# Changing a nanobody's CDR3 against an ACB domain

The target is a eukaryotic ACB (acyl-CoA-binding) domain-containing protein, and the binder is a nanobody. Every structure and every shift in binding described here comes from computation, with no measurement to confirm it.

Target sequence: MSLAENFEAAAAEVKTFTTKPTNEDLLALYGLYKQAKEGDNTTGKPWAVQVEASAKWNAWDSNKGITKEAAMEKYIALVADLKKKYM

Starting nanobody: QVQLQESGGGLVQAGGSLRLSCAASGNISSIKATGWYRQAPGKERELVASITSGGITYYADSVKGRFTISRDNAKNTVYLQMNSLKPEDTAVYYCAASEAIWALLPGGLSIPIDYWGQGTQVTVSS

Structure prediction before any mutation:
Amino acid sequence: MSLAENFEAAAAEVKTFTTKPTNEDLLALYGLYKQAKEGDNTTGKPWAVQVEASAKWNAWDSNKGITKEAAMEKYIALVADLKKKYM
Amino acid sequence: QVQLQESGGGLVQAGGSLRLSCAASGNISSIKATGWYRQAPGKERELVASITSGGITYYADSVKGRFTISRDNAKNTVYLQMNSLKPEDTAVYYCAASEAIWALLPGGLSIPIDYWGQGTQVTVSS
């Protein structure tokens, strides 16, 4: 089984959670997903008044420097942990 | 994938009623929640009502008691019955659908919605 296949399976598994994850958990998932799919964040930081966009941007940017493959591994592990909370 | 087609919008006098329809086609077995968002001029898009594949419903406080969401599984169509309409209900109404049963619930960080309709205008005159 490839790492990429396991990563996509984990992403699909998030959709099966029975309750809405907390903002903290959603941001952690988002940041790793973006790093895994697109690599380092090279976008400009949103205006501070755009609270949600800034939180998402920061979550992605905080993973800068890890490889796409490392982000996939971290994402898979995070989903495994979050299943205990939301499934 | 999944296509959503809205209908039923239009102009109505305050106190009147409209029924919006959202017909889904394509790989619809993956859909776990369907709902309606609206966006008034100068305002952020807001969740109005949603229904899960299991029939659990949600309504925004501003529409409770006036709007009813329902689903016809035979037609793969979700309806929004809008009664006692007010000028503040004027907006573009968007059908939305998600593969995640929890995705069309209020509060917290928004998540990307899997599928959107094109929107239908509802205008309520005083």

Residues are numbered sequentially along each chain, without an antibody numbering scheme.

The starting design holds the target with its CDR3 loop. The binder's Glu99 and Asp114 form salt bridges with the target's Lys15, and Ala100 rests against that lysine. Trp102 lies between the target's helical Val14 and Leu26 and its loop from Phe17 to Pro21. Further along CDR3, the backbones of Leu105 and Gly107 hydrogen-bond to the target's Lys20, Leu109 sits on its Asn23, Leu26, Leu27 and Glu52, and Ser110 hydrogen-bonds to Glu52.

Each candidate is made from, and compared with, the best design so far, which we call the template.

## Isoleucine at 105 and 109, leucine at 114

What would you anticipate from isoleucine in place of the binder's Leu105 and Leu109, with leucine in place of Asp114? A steep decline in predicted binding.

The candidate has no reliable pose. Leucine cannot keep Asp114's salt bridge to the target's Lys15, and isoleucine branches nearer the backbone, which may disturb the fit at Lys20 and Asn23. Any of these changes could be responsible.

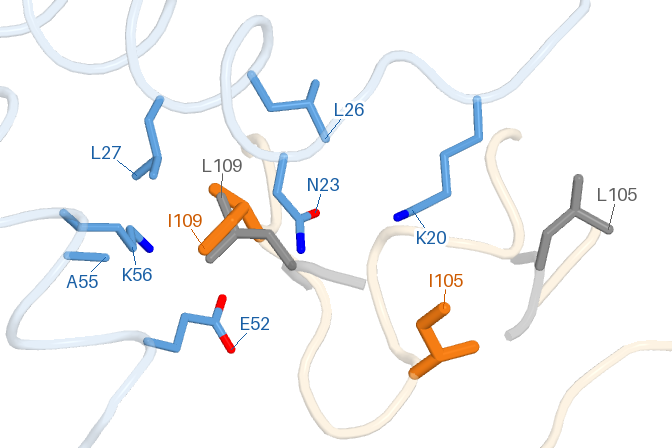
Isoleucine at 105 and 109 near the target's Lys20, Asn23 and Leu26, with old side chains gray, new ones orange and target residues blue. The close-ups each come from a single predicted structure, whose polar contacts are dashed; the discussion ignores those that don't recur across predictions.

## Tyrosine at 100

Does tyrosine in place of Ala100 help, hurt or do neither? It hurts predicted binding badly.

Alanine's methyl group sits against the target's Lys15, while the tyrosine version finds no dependable placement. There is probably too little room for a ring.

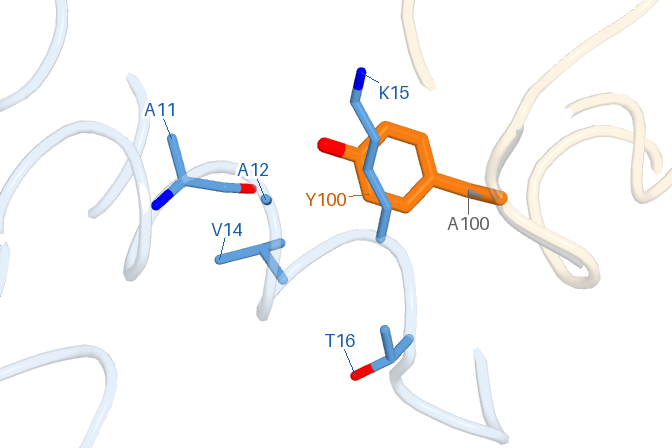
Tyrosine at 100, laid onto the template's pose, near the target's Val14, Lys15 and Thr16.

## Glutamate at 100

Is binding better with glutamate in place of Ala100? No, it is predicted to be far worse.

An acid could in principle pair with the target's Lys15, but no convincing complex emerges. That lysine already has acidic partners, and glutamate, like tyrosine, may simply be too large here.

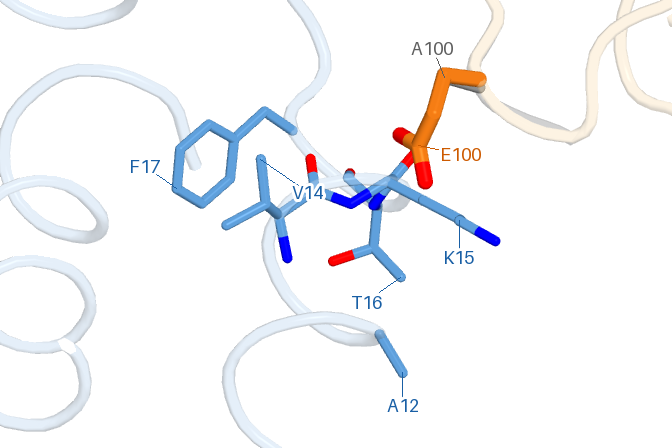
Glutamate at 100, laid onto the template's pose, near the target's Val14, Lys15 and Phe17.

## Methionine at 102

Does methionine in place of Trp102 make the binder stick better? No, expected binding falls sharply.

Tryptophan spreads across the target's Val14, Phe17, Thr19, Lys20, Pro21 and Leu26, and hydrogen-bonds to the Phe17 backbone. Methionine has neither that broad face nor a side-chain hydrogen-bond donor, which may be why the pose becomes uncertain.

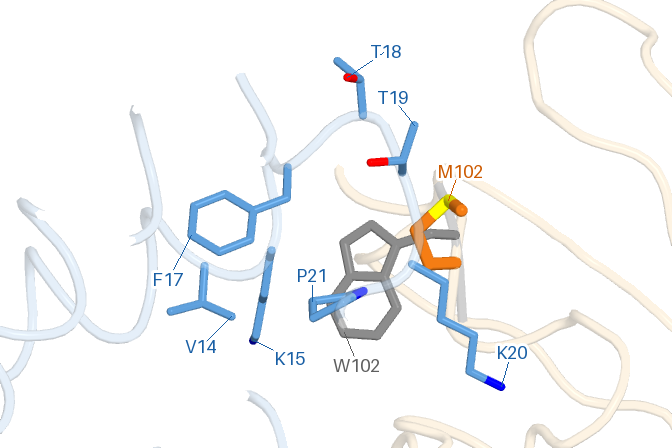
Methionine at 102, laid onto the template's pose, near the target's Val14, Phe17 and Pro21.

## Leucine at 102

Is leucine in place of Trp102 predicted to improve on the template? No, it is a long step backward.

Again the binder has no trustworthy position. Both replacements are hydrophobic, so the site seems to need something more, probably tryptophan's size and flat shape.

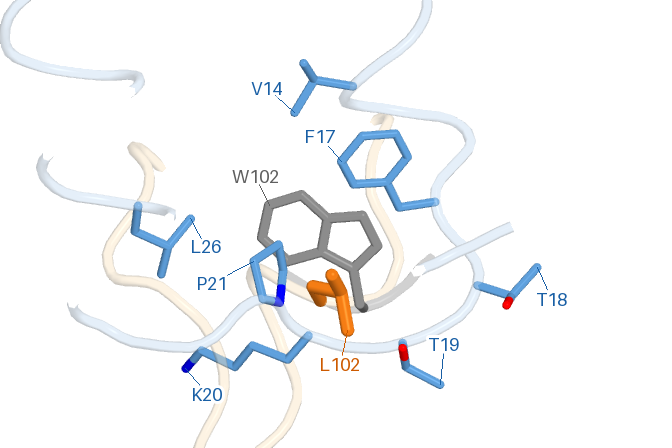
Leucine at 102, laid onto the template's pose, near the target's Phe17, Pro21 and Leu26.

## Aspartate at 99, tyrosine at 101, phenylalanine at 114

What would you expect from aspartate in place of Glu99, tyrosine in place of Ile101 and phenylalanine in place of Asp114? A large decline in modelled binding.

Ile101 only grazes the target, but both acids pair with its Lys15. Shortening one and removing the other could explain the lack of a settled pose, although the tyrosine may contribute too.

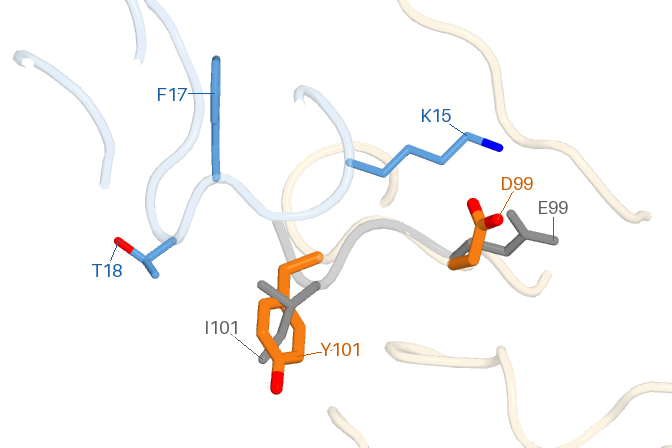
Tyrosine at 101 and aspartate at 99, laid onto the template's pose, near the target's Lys15, Phe17 and Thr18.

## Phenylalanine at 112

How would you rate phenylalanine in place of Pro112: helpful, harmful or neutral? Helpful, by the prediction.

Proline makes no lasting contact, whereas phenylalanine reaches the target's Val14, Lys15, Leu26 and Leu29. Covering this largely hydrophobic helical surface is the likely benefit. The binder's framework residue Glu44 also gains contact with the target's Glu52 and a hydrogen bond to the Ala53 backbone. This candidate becomes the template.

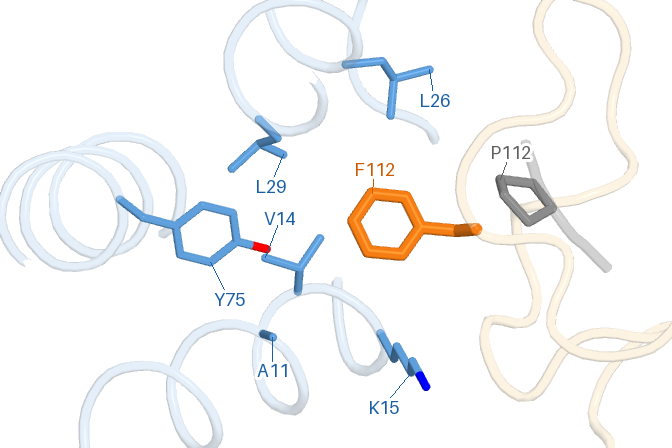
Phenylalanine at 112 among the target's Val14, Lys15, Leu26 and Leu29.

## Leucine at 107

Is binding better after putting leucine in place of Gly107? No, it is computed to be worse.

In this template, Gly107's backbone hydrogen-bonds to the target's Asn23. Leucine loses that bond and finds no consistent contact of its own. The binder's Leu109 picks up a backbone bond to Asn23, apparently without making up the loss.

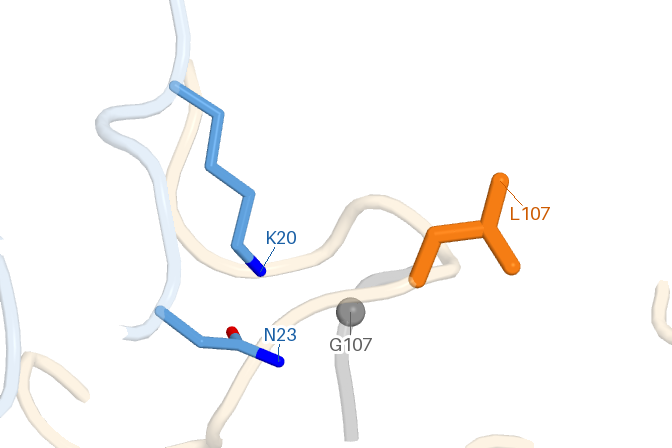
Leucine at 107 near the target's Lys20 and Asn23.

## Proline at 100

Would proline in place of Ala100 give a better hold on the target? No, the predicted hold is weaker.

Proline still rests on the target's Lys15, but the binder's Trp102 loses a hydrogen bond to the Val14 backbone, and Leu105 loses its bond to Lys20. Proline is compact, yet its restricted backbone may bend the loop unfavorably.

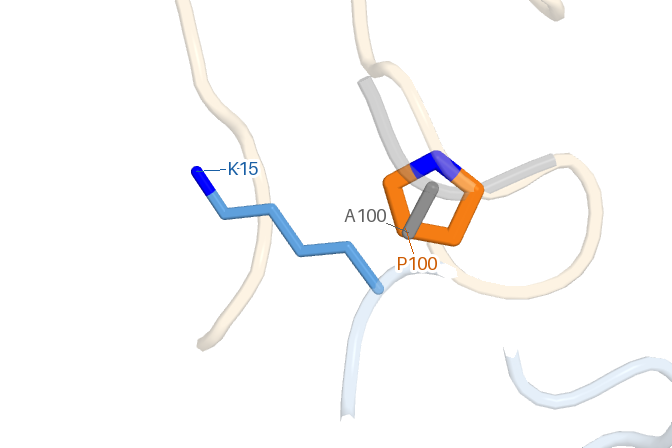
Proline at 100 beside the target's Lys15.

## Lysine at 109

Does lysine in place of Leu109 improve on the template? No, it is predicted to be a major setback.

Leucine lies against the target's Asn23, Leu26, Leu27 and Glu52. Lysine might seem a partner for Glu52, but the candidate has no credible pose. A charge probably sits poorly beside those target leucines.

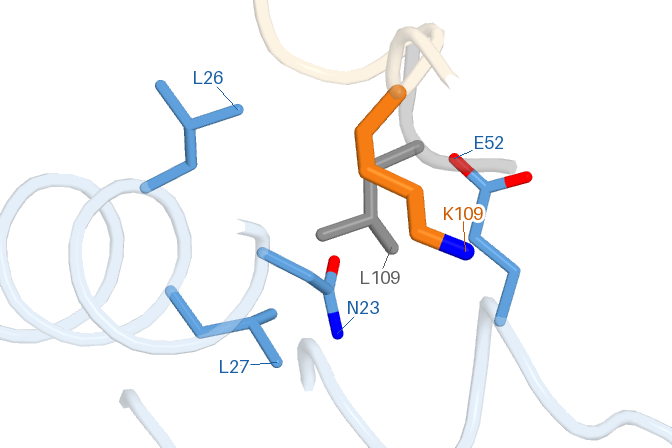
Lysine at 109 near the target's Asn23, Leu26, Leu27 and Glu52.

## Threonine at 110

What outcome would you anticipate from threonine in place of Ser110? Essentially no change in predicted binding.

Threonine keeps the hydroxyl group, and both the side-chain and backbone hydrogen bonds to the target's Glu52 persist. The binder's Leu105 loses its backbone bond to Lys20 at little apparent cost. The template keeps serine.

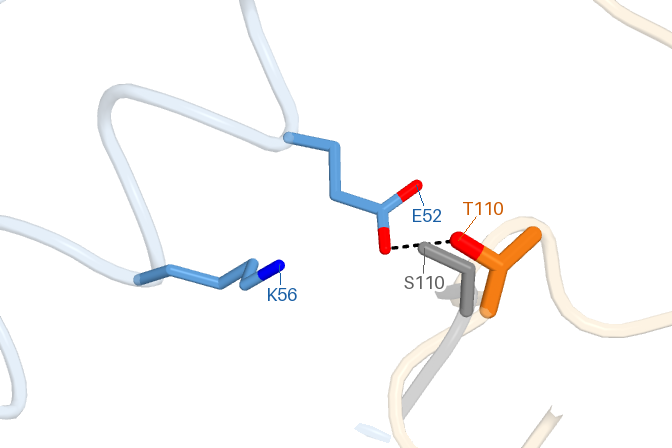
Threonine at 110 near the target's Glu52 and Lys56.

## Serine at 107

Does serine in place of Gly107 help, hurt or leave things level? It helps modelled binding.

Serine preserves the backbone bond to the target's Asn23 and adds contact with Lys20, to which the binder's Ala103 now hydrogen-bonds through its backbone. These gains seem to outweigh losing Trp102's bond to the target's Val14 and Phe112's contact with Leu29. A small polar side chain appears to fit where leucine does not, and Ser107 joins the template.

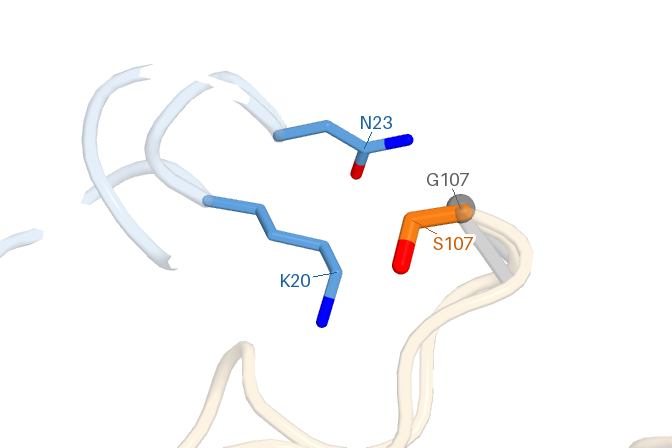
Serine at 107 beside the target's Lys20 and Asn23.

## Serine at 105, leucine at 111, aspartate at 112

Is binding better with serine in place of Leu105, leucine in place of Ile111 and aspartate in place of Phe112? No, the prediction is much worse.

Ser105 trades packing on the target's Lys20 for a hydrogen bond, and Leu111 keeps isoleucine's contacts with Leu26, Leu27, Tyr30 and Lys56. Asp112 gives up phenylalanine's hold on Val14, Lys15 and Leu26, and the binder's Glu99 loses its salt bridge. Uncovering that hydrophobic patch is a plausible cause, but the changes cannot be separated.

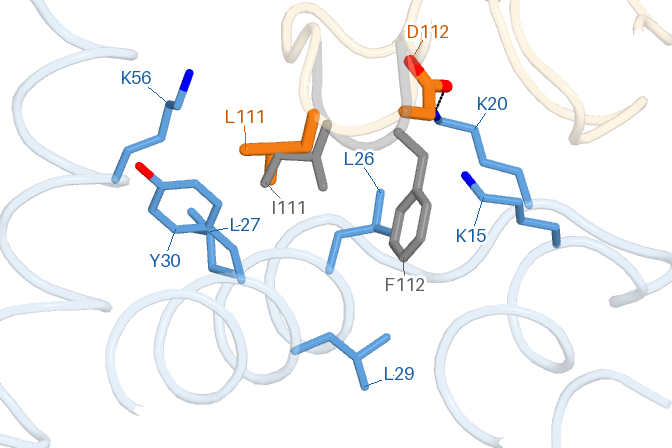
Leucine at 111 and aspartate at 112 near the target's Lys15, Leu26, Leu27 and Tyr30.

## Glutamine at 99, aspartate at 105, tyrosine at 107

Does the binder stick better with glutamine in place of Glu99, aspartate in place of Leu105 and tyrosine in place of Ser107? No, expected binding is far poorer.

Neutral Gln99 only brushes the target's Lys15, and Asp105 touches Lys20 without forming a salt bridge. Tyr107 lies against Asn23, Leu27, Glu52 and Ala55 but drops the backbone bond to Asn23. The binder's Glu44 also lets go of the target's Gln50 and Val51. The new packing seemingly cannot offset these combined losses.

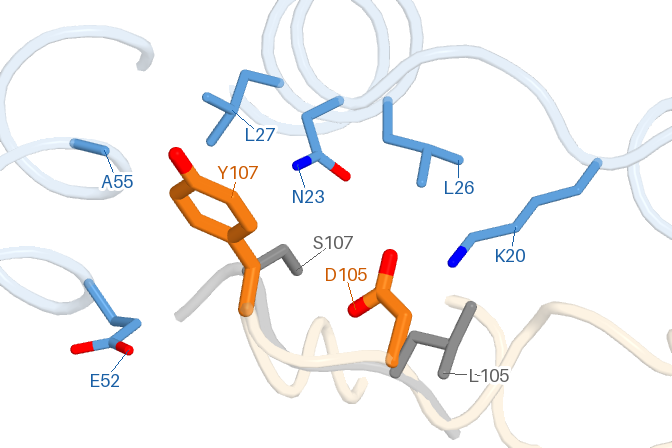
Tyrosine at 107 and aspartate at 105, with the old binder laid onto the new pose, near the target's Lys20, Asn23 and Glu52.

## Leucine at 108

Is leucine in place of Gly108 predicted to be an improvement? No, it is a big step back.

Glycine hardly meets the target's Glu52, while leucine presses on both Val51 and Glu52. The binder's Glu44 loses its packing on those same residues, and Ala103 loses its bond to Lys20. In this template, leucine appears to displace useful contacts.

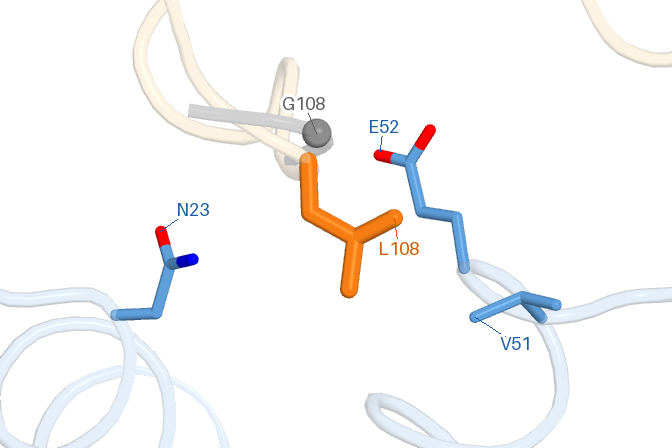
Leucine at 108 near the target's Asn23, Val51 and Glu52.

## Tryptophan at 101, glycine at 107, leucine at 108

What would you expect from tryptophan in place of Ile101, glycine in place of Ser107 and leucine in place of Gly108? An improvement in predicted binding.

Where isoleucine only skims the target, Trp101 lies on its Thr18 and Thr19 and hydrogen-bonds to the Phe17 backbone. Neighboring Trp102 gives up that bond, along with its contacts to Thr19 and Lys20. Gly107 keeps the backbone bond to Asn23, and the binder's Pro106 and Leu109 add backbone bonds to Lys20 and Asn23, respectively.

Leu108 now sits on the target's Lys20 and Leu26, a different spot from the one it takes when introduced alone. Glycine's flexibility next door may allow this, though no single change can take the credit. All three pass into the template.

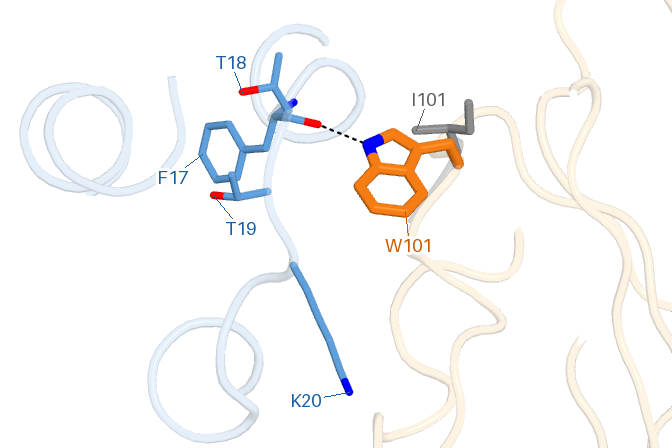
Tryptophan at 101 beside the target's Phe17, Thr18, Thr19 and Lys20.

## Glutamate at 109

Is glutamate in place of Leu109 helpful, harmful or neutral? Very harmful to computed binding.

Glutamate forms a salt bridge with the target's Lys20 and touches Leu26, but abandons leucine's contacts with Asn23, Leu27 and Glu52. The pose shifts, and the binder's Glu44 loses its backbone-directed bonds to Val51 and Glu52. Together with the lysine result, this suggests that neither charge suits the position.

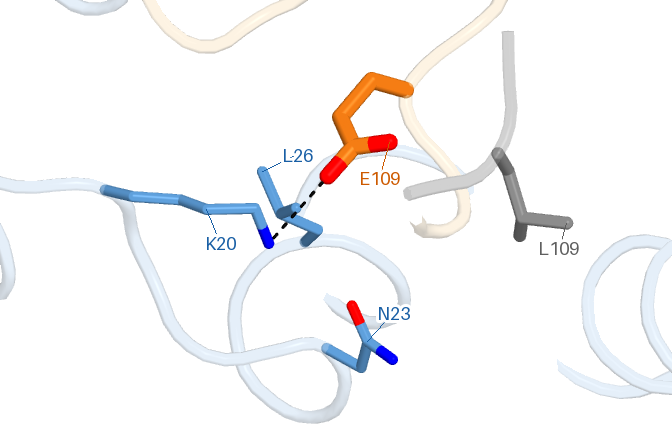
Glutamate at 109, with the old binder laid onto the new pose, near the target's Lys20, Asn23 and Leu26.

## The resulting design

The best design overall differs from the start by Trp101, Leu108 and Phe112, with position 107 back at glycine. It is predicted to bind far better than the starting nanobody, and its interface is modelled with confidence.

Final nanobody: QVQLQESGGGLVQAGGSLRLSCAASGNISSIKATGWYRQAPGKERELVASITSGGITYYADSVKGRFTISRDNAKNTVYLQMNSLKPEDTAVYYCAASEAWWALLPGLLSIFIDYWGQGTQVTVSS

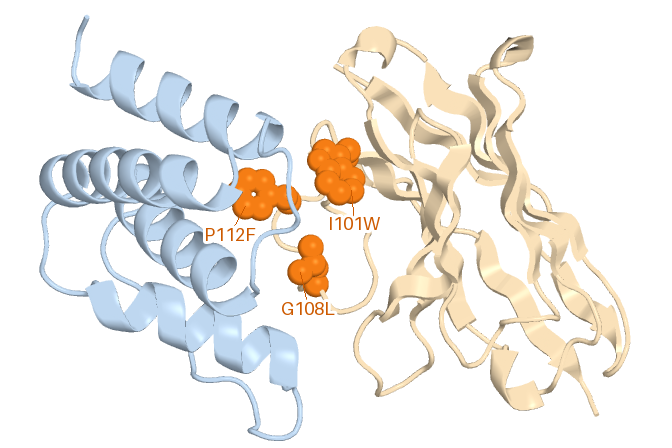
The final complex, with the target pale blue, the binder pale orange and side chains that differ from the start as orange spheres.

## What this target wants from a binder

The predictions favor hydrophobic cover for the target's Val14, Leu26, Leu27 and Tyr30. The binder supplies it with tryptophan at 102, phenylalanine at 112, leucine at 109 and isoleucine at 111. Tryptophan at 101 and leucine at 108 extend that cover along the target's Phe17 to Lys20 loop, but are favored only as a set with Gly107.

Around this core, the modelled interface uses acids at binder positions 99 and 114 to meet the target's Lys15, though these are only ever changed alongside other residues. Alanine suits 100, and glycine or serine at 107 preserves the backbone bond to Asn23. Serine or threonine at 110 engages the target's Glu52, while framework Glu44 bonds to the backbone from Val51 to Ala53.

The predictions disfavor larger side chains or proline at 100, smaller aliphatic replacements for Trp102, bulk at 107, leucine at 108 added alone beside Ser107, and either charge at 109. They favor new contacts that leave the existing anchors, including Glu44, in place.